User: An arginine on a loop of the target, the bacterial ribonuclease VapC, is held by both acidic side chains and backbone in this antibody Fv.

The target is: MRVFIDTNLWAYRLDRREPDKSEFVGNWLRELALENEIVISTQVLIELRSVLTRKLKPALSWHDTRAALEALAEFEVVPANTSLVLDAHELSRARKLSWFDALIVEAAIRSGCERLYSEDLGHEQMIEELKVENPFISAE

The starting design is: VH: QVQLVQSGAEVKKPGASVKVSCKAFGYTFTNTDSHWVRQAPGQGLEWVGWIDLEDGKTNYAQKFQGRVTMTRDTSISTAYMELSRLRSDDTAVYYCARGDETKPFDGIMDYWGQGTMVTVSS VL: DIQMTQSPSSVSASVGDRVTIACRASQSILFELNWYQQRPGKAPQLLIYAVKVLDSGVPSRFSGSGSGTDFTLTINSLQPEDFATYYCQQSLVHPYTFGGGTKLEIK

Modelled complex:
Amino acid sequence: MRVFIDTNLWAYRLDRREPDKSEFVGNWLRELALENEIVISTQVLIELRSVLTRKLKPALSWHDTRAALEALAEFEVVPANTSLVLDAHELSRARKLSWFDALIVEAAIRSGCERLYSEDLGHEQMIEELKVENPFISAE
Amino acid sequence: QVQLVQSGAEVKKPGASVKVSCKAFGYTFTNTDSHWVRQAPGQGLEWVGWIDLEDGKTNYAQKFQGRVTMTRDTSISTAYMELSRLRSDDTAVYYCARGDETKPFDGIMDYWGQGTMVTVSS
Amino acid sequence: DIQMTQSPSSVSASVGDRVTIACRASQSILFELNWYQQRPGKAPQLLIYAVKVLDSGVPSRFSGSGSGTDFTLTINSLQPEDFATYYCQQSLVHPYTFGGGTKLEIK
Repeated sequence: MRVFIDTNLWAYRLDRREPDKSEFVGNWLRELALENEIVISTQVLIELRSVLTRKLKPALSWHDTRAALEALAEFEVVPANTSLVLDAHELSRARKLSWFDALIVEAAIRSGCERLYSEDLGHEQMIEELKVENPFISAE
Repeated sequence: QVQLVQSGAEVKKPGASVKVSCKAFGYTFTNTDSHWVRQAPGQGLEWVGWIDLEDGKTNYAQKFQGRVTMTRDTSISTAYMELSRLRSDDTAVYYCARGDETKPFDGIMDYWGQGTMVTVSS
Repeated sequence: DIQMTQSPSSVSASVGDRVTIACRASQSILFELNWYQQRPGKAPQLLIYAVKVLDSGVPSRFSGSGSGTDFTLTINSLQPEDFATYYCQQSLVHPYTFGGGTKLEIK
């Protein structure tokens, strides 16, 4: 099936100060990739860049940040375009989502994902045909 | 200058134990991990396990579980690997390698010791 | 365990040649693929991490590419000092595993 992975899960994989969550995400990504197609968006890349350079301690270097973004860009990436922005604008009102969350959710919906993995959105929430799931809660 | 210096070569009999040391120079020891990797003569590389040098947490490859113990002494910036119940097929060069926290993920081994030859023969 | 398969097991090439070395994982390792160089009688040295990031001091004639299960190390304009064995290694999950190595021999 097609699955969308939100920014913070990628960030945990690269967060040396959260070794238990990083290890969990590594194992989880391995299992997920066996049976699923992984999808992200330009919004995920934009937010990840901000997290890696501003929130992580220590922050990733310029070279390591570039490597991480290039590596994630090898997945299917839903590009930002006018249509996505306008649909996310409507979705944010209809579902009372923050703007960046609406952009993520809209990218997941239009790419045909059945699951959106996120720590911050409501676990087991349904948005249209998209099921939101927190992998840290779903573990076993 | 980052450097890892290992203890000298060892010759052991089957059933014995060996303890290899790896002393670190030129960096903050507790900000890193120590990996241990072995190489049998004419063969490739095999990961043995890992120790977090700050808190002492370990992870061993299943093949070595129950026979390997990794420890550290932070006061002298030294990591140790002890392998017990030695067999002839444990004959290898044993390397320590640094996992630096500035790298984007675990398992990137950026500096290696010179290696310690362990020979197990009757 | 994730098996890492390298090909070829050995290659002979001349100074100035372009050489490629393949590495395949038995399942996806995303981008957590590293390359090491081991010169005869020496410890391995980190060459490339995260598929394509050159470690400090590594010449730009080395490059890495790939994603998922299929990865390539390329050496442009082979030099005499590049005579060595090259190993790929995955670091997504424990146990970390290495490819079987590719011995590069200079003609």

How should I read the interface?

Reply: That arginine is target Arg16, paired with heavy-chain Asp33 and Asp106. The light chain mostly covers helices, including target Arg13 and Arg30. Numbering runs sequentially along each chain, not by an antibody scheme. All structures and binding effects here are computed, not measured in a laboratory.

User: With that design as the template, what does heavy-chain Ile108 to Gln do?

Reply: It is predicted to weaken binding. The isoleucine has no steady target contact and the mutant cannot be placed reliably, so contacts do not explain the loss.

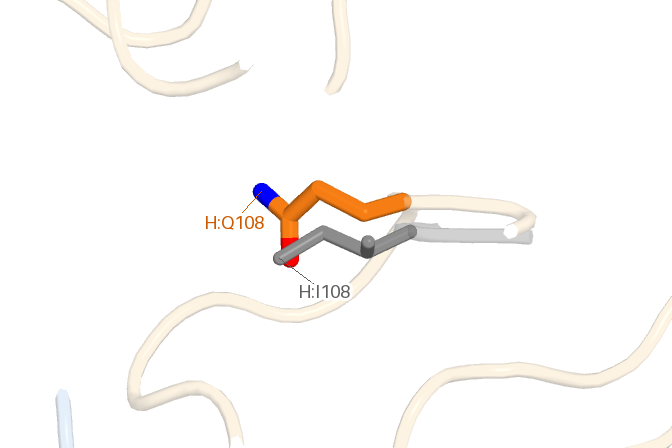
Heavy-chain Ile108 to Gln, old side chain gray and new orange, with no target residue (blue in close-ups) near enough to draw. Throughout, dashed lines are the polar contacts of just the one model drawn; the discussion ignores those that don't recur across predictions.

User: What about heavy-chain Phe105 to Leu with light-chain Glu32 to Trp?

Reply: Predicted binding weakens. Heavy-chain Phe105 only grazes target Leu14 and Arg16, while light-chain Glu32 forms a salt bridge with target Arg13. Tryptophan replaces that charge with bulk, but the mutant's placement is uncertain and neither mutation can be blamed alone.

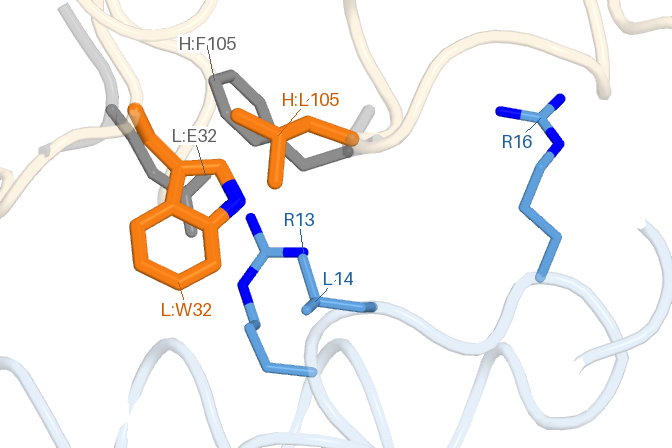
Light-chain Glu32 to Trp and heavy-chain Phe105 to Leu, with target Arg13, Leu14 and Arg16.

User: And light-chain Val93 to Leu?

Reply: This step is predicted to weaken binding. Valine rests against target Asn27 and Arg30. The longer leucine may fit that surface poorly, though there is no dependable structure to confirm it.

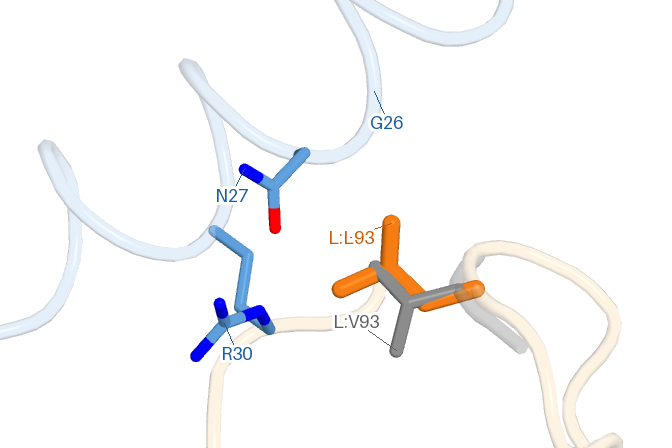
Light-chain Val93 to Leu, with target Gly26, Asn27 and Arg30.

User: Next door, light-chain Leu92 to Val?

Reply: Binding is expected to weaken. The leucine lies against target Gly26 and Arg30, and its backbone hydrogen-bonds to target Arg13. Valine is shorter and branches nearer the backbone, so it might disturb either role, but its contacts remain unresolved.

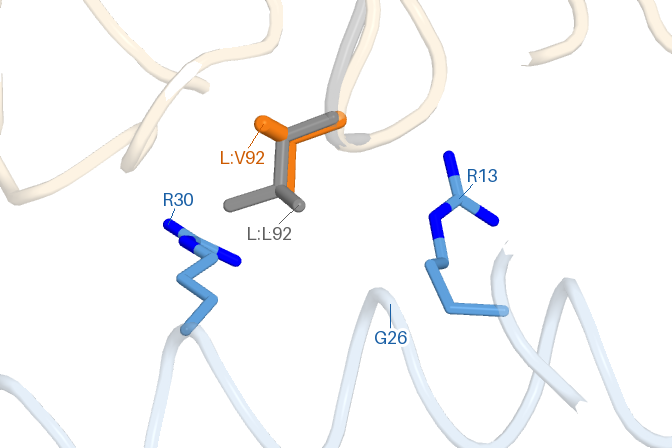
Light-chain Leu92 to Val, laid onto the template's pose, with target Arg13, Gly26 and Arg30.

User: How do heavy-chain Lys103 to His and Phe105 to Leu fare together?

Reply: They are predicted to weaken binding. In the template, heavy-chain Lys103 makes a backbone hydrogen bond to target Arg16, which heavy-chain Phe105 brushes. No trustworthy arrangement emerges for the mutant. Both steps containing this leucine lose ground, but neither isolates it.

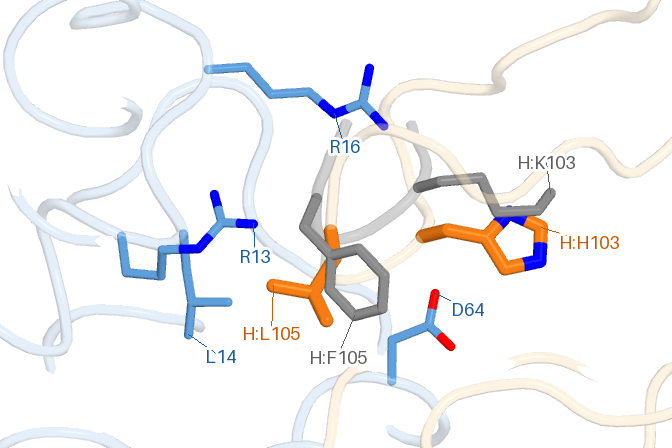
Heavy-chain Lys103 to His and Phe105 to Leu, with target Arg13, Leu14, Arg16 and Asp64.

User: What of heavy-chain Lys57 to Tyr with light-chain Val93 to Trp?

Reply: The prediction is weaker binding, so the starting design remains the template. Tyrosine cannot keep the lysine's salt bridge to target Asp20, and tryptophan may crowd target Asn27 and Arg30. Either could matter, and how this mutant sits is unclear.

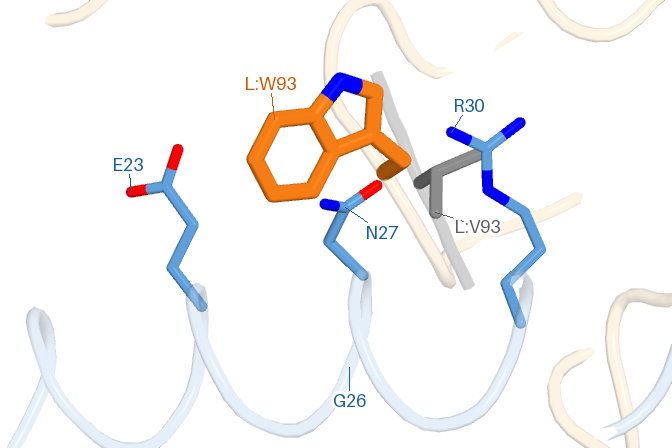
Light-chain Val93 to Trp, with target Glu23, Gly26, Asn27 and Arg30.

User: And heavy-chain Glu101 to Tyr?

Reply: This is predicted to strengthen binding, and it enters the template. The glutamate, in CDR-H3, hardly reaches target Arg16, whereas tyrosine lies against target Arg16, Arg17 and Pro58. An aromatic ring suits proline and the flat faces of arginines, which plausibly explains the gain.

Elsewhere, heavy-chain Glu54 gains a salt bridge to target Arg17, heavy-chain Asn59 a hydrogen bond to target Glu23, and heavy-chain Thr102 contact with target Pro58. Heavy-chain Asp106 loses its bridge to target Arg16.

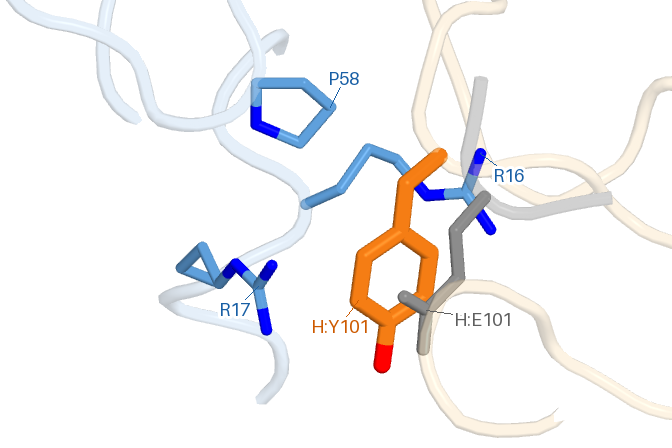
Heavy-chain Glu101 to Tyr, with target Arg16, Arg17 and Pro58.

User: What about heavy-chain Asp33 to Glu with light-chain Ser28 to Met?

Reply: Predicted binding stays about level, and neither is kept. Glutamate preserves the salt bridge to target Arg16, and methionine settles against target Ala33, which serine only skims. Light-chain Leu30 and Phe31 also add packing. However, heavy-chain Glu54 loses its bridge to target Arg17, and heavy-chain Tyr101 slips from target Arg17 and Pro58, so the changes may cancel.

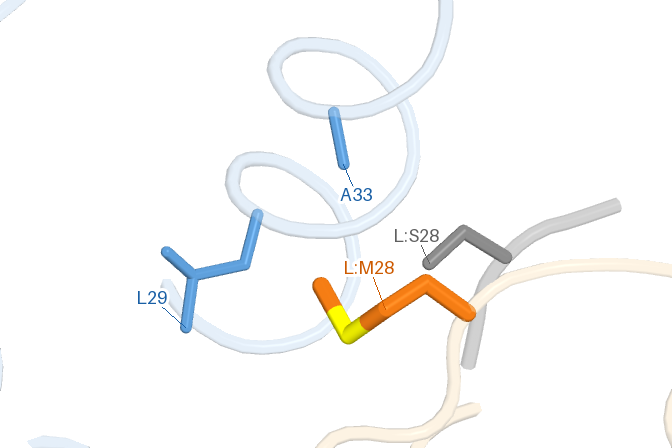
Light-chain Ser28 to Met, with target Leu29 and Ala33.

User: And heavy-chain Asp52 to His?

Reply: Binding is predicted to strengthen greatly, making this the new template. The aspartate, in CDR-H2, has only glancing contact with target Pro19. Histidine rests against that proline and hydrogen-bonds to the backbone of target Arg16, so a ring that can also make polar contacts seems well suited here.

Heavy-chain Thr30 adds a backbone hydrogen bond to target Arg17, while heavy-chain Asn31 and Trp50 meet target Pro58 and Pro19, respectively. Light-chain Gln27 gives up contact with target Leu34.

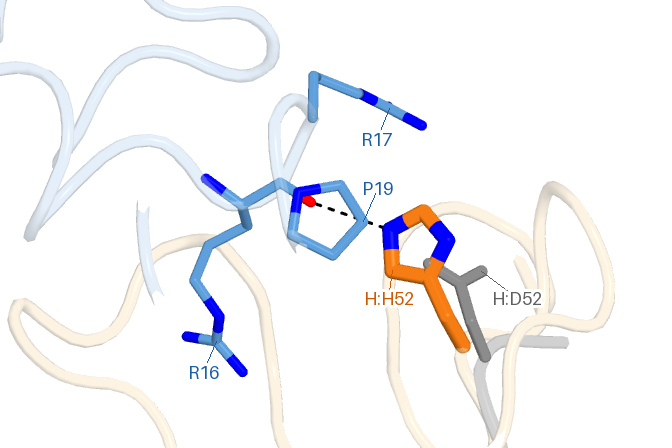
Heavy-chain Asp52 to His, with target Arg16, Arg17 and Pro19.

User: What does heavy-chain Thr102 to Ser do?

Reply: It leaves predicted binding essentially unchanged, so threonine stays. Lacking the methyl group, serine trades packing against target Pro58 for faint contact with it and its neighbors. Heavy-chain Asn31 also leaves that proline, suggesting these particular contacts contribute little.

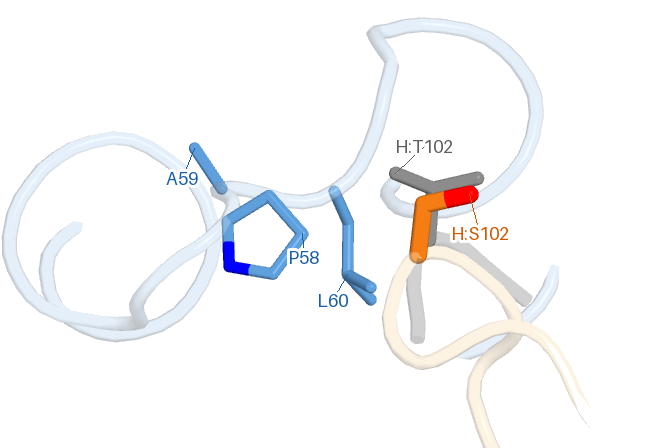
Heavy-chain Thr102 to Ser, with target Pro58, Ala59 and Leu60.

User: And heavy-chain Asp100 to Gln?

Reply: No real change in binding is predicted, and the template stands. Both residues hydrogen-bond to target Arg16 through their backbone, which probably explains why the charge is dispensable.

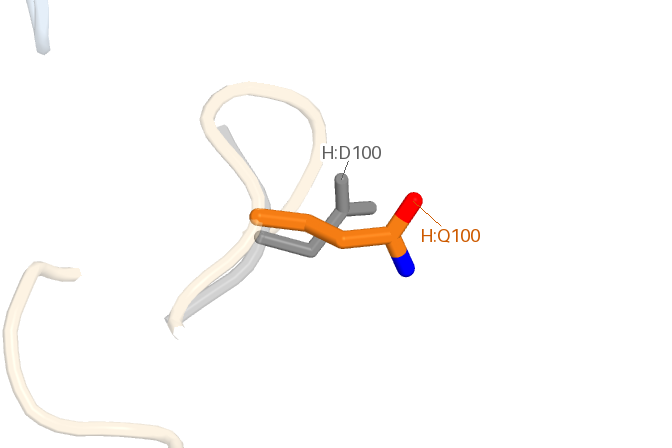
Heavy-chain Asp100 to Gln, with no target residue near enough to draw.

User: How about heavy-chain Tyr101 to Asn?

Reply: That is predicted to weaken binding, so tyrosine stays. Asparagine still meets target Arg16 and Pro58 but no longer Arg17. Heavy-chain Thr30 and Asn31 lose their hydrogen bonds to target Arg17, and the latter also leaves target Pro58. With glutamate and asparagine both behind tyrosine, the broad ring appears to matter.

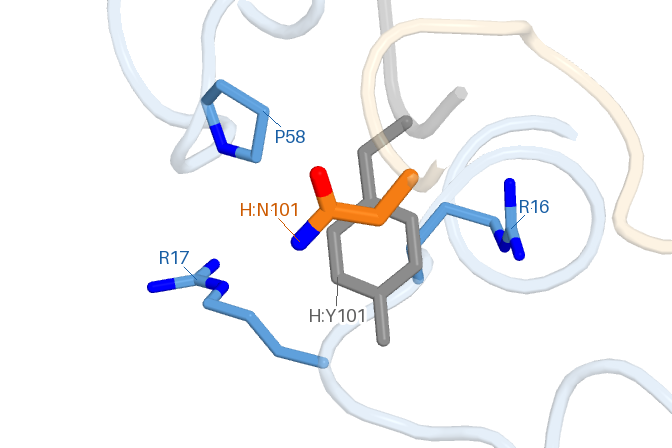
Heavy-chain Tyr101 to Asn, with target Arg16, Arg17 and Pro58.

User: And light-chain Glu32 to Gly?

Reply: Computed binding is about the same, and the template keeps glutamate. The salt bridge to target Arg13 disappears, as does some packing elsewhere against target Pro19, Gly26 and Leu29, while light-chain Gln27 regains target Leu34. The contacts do not explain this tolerance. It does suggest that lost charge alone is not behind the earlier result with tryptophan here.

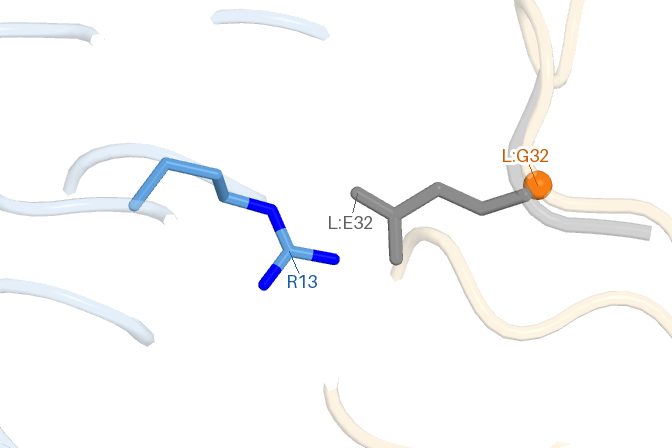
Light-chain Glu32 to Gly, with target Arg13.

User: What about heavy-chain Phe105 to Tyr with light-chain Val53 to Thr?

Reply: Together they are predicted to strengthen binding, and both join the template. Where phenylalanine leans on target Leu14, tyrosine makes a backbone hydrogen bond to target Arg16. Threonine, similar in shape to valine but polar, keeps contact with target Ala67 and adds target His63. Either mutation could supply the gain.

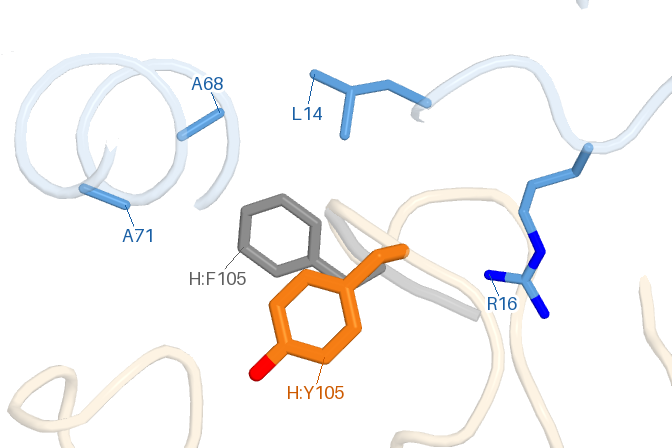
Heavy-chain Phe105 to Tyr, with target Leu14, Arg16, Ala68 and Ala71.

User: Which design comes out best overall?

Reply: The one carrying heavy-chain Asp52 to His, Glu101 to Tyr and Phe105 to Tyr, plus light-chain Val53 to Thr. It is predicted to bind far more strongly than the start, with a confidently modelled interface.

Its sequence is: VH: QVQLVQSGAEVKKPGASVKVSCKAFGYTFTNTDSHWVRQAPGQGLEWVGWIHLEDGKTNYAQKFQGRVTMTRDTSISTAYMELSRLRSDDTAVYYCARGDYTKPYDGIMDYWGQGTMVTVSS VL: DIQMTQSPSSVSASVGDRVTIACRASQSILFELNWYQQRPGKAPQLLIYAVKTLDSGVPSRFSGSGSGTDFTLTINSLQPEDFATYYCQQSLVHPYTFGGGTKLEIK

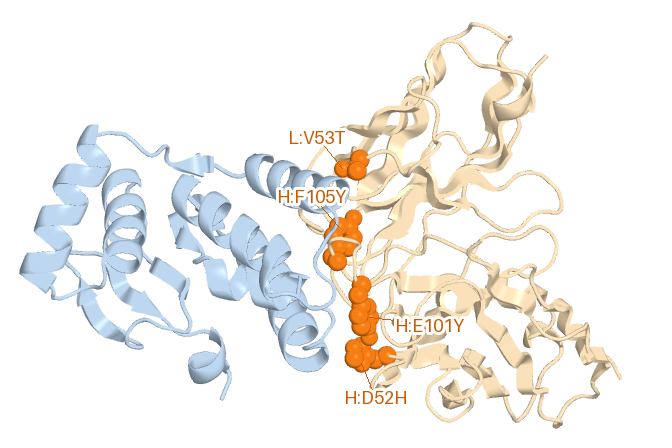
The final complex, target pale blue and binder pale orange, with side chains that differ from the start as orange spheres.

User: So what does this target want from a binder?

Reply: The predictions favor surrounding target Arg16, Arg17, Pro19 and Pro58 with rings and hydrogen bonds, above all through heavy-chain His52 and Tyr101. Acidic heavy-chain Asp33, Glu54 and Asp106 pair with those arginines in the final model, and heavy-chain Lys57 pairs with target Asp20. Heavy-chain Tyr105 and light-chain Thr53 are favored as a pair. Against the helix bearing target Arg30, the preference is for the aliphatic shapes of light-chain Leu92 and Val93.

Heavy-chain positions 100 and 102 tolerate modest changes, and light-chain position 32 tolerates glycine. The predictions argue against enlarging light-chain Val93, shortening light-chain Leu92, putting glutamine at heavy-chain position 108, or giving up the rings at heavy-chain positions 52 and 101. Near these arginines, an acid that hardly reaches the target is expected to do less than a ring that fits against it.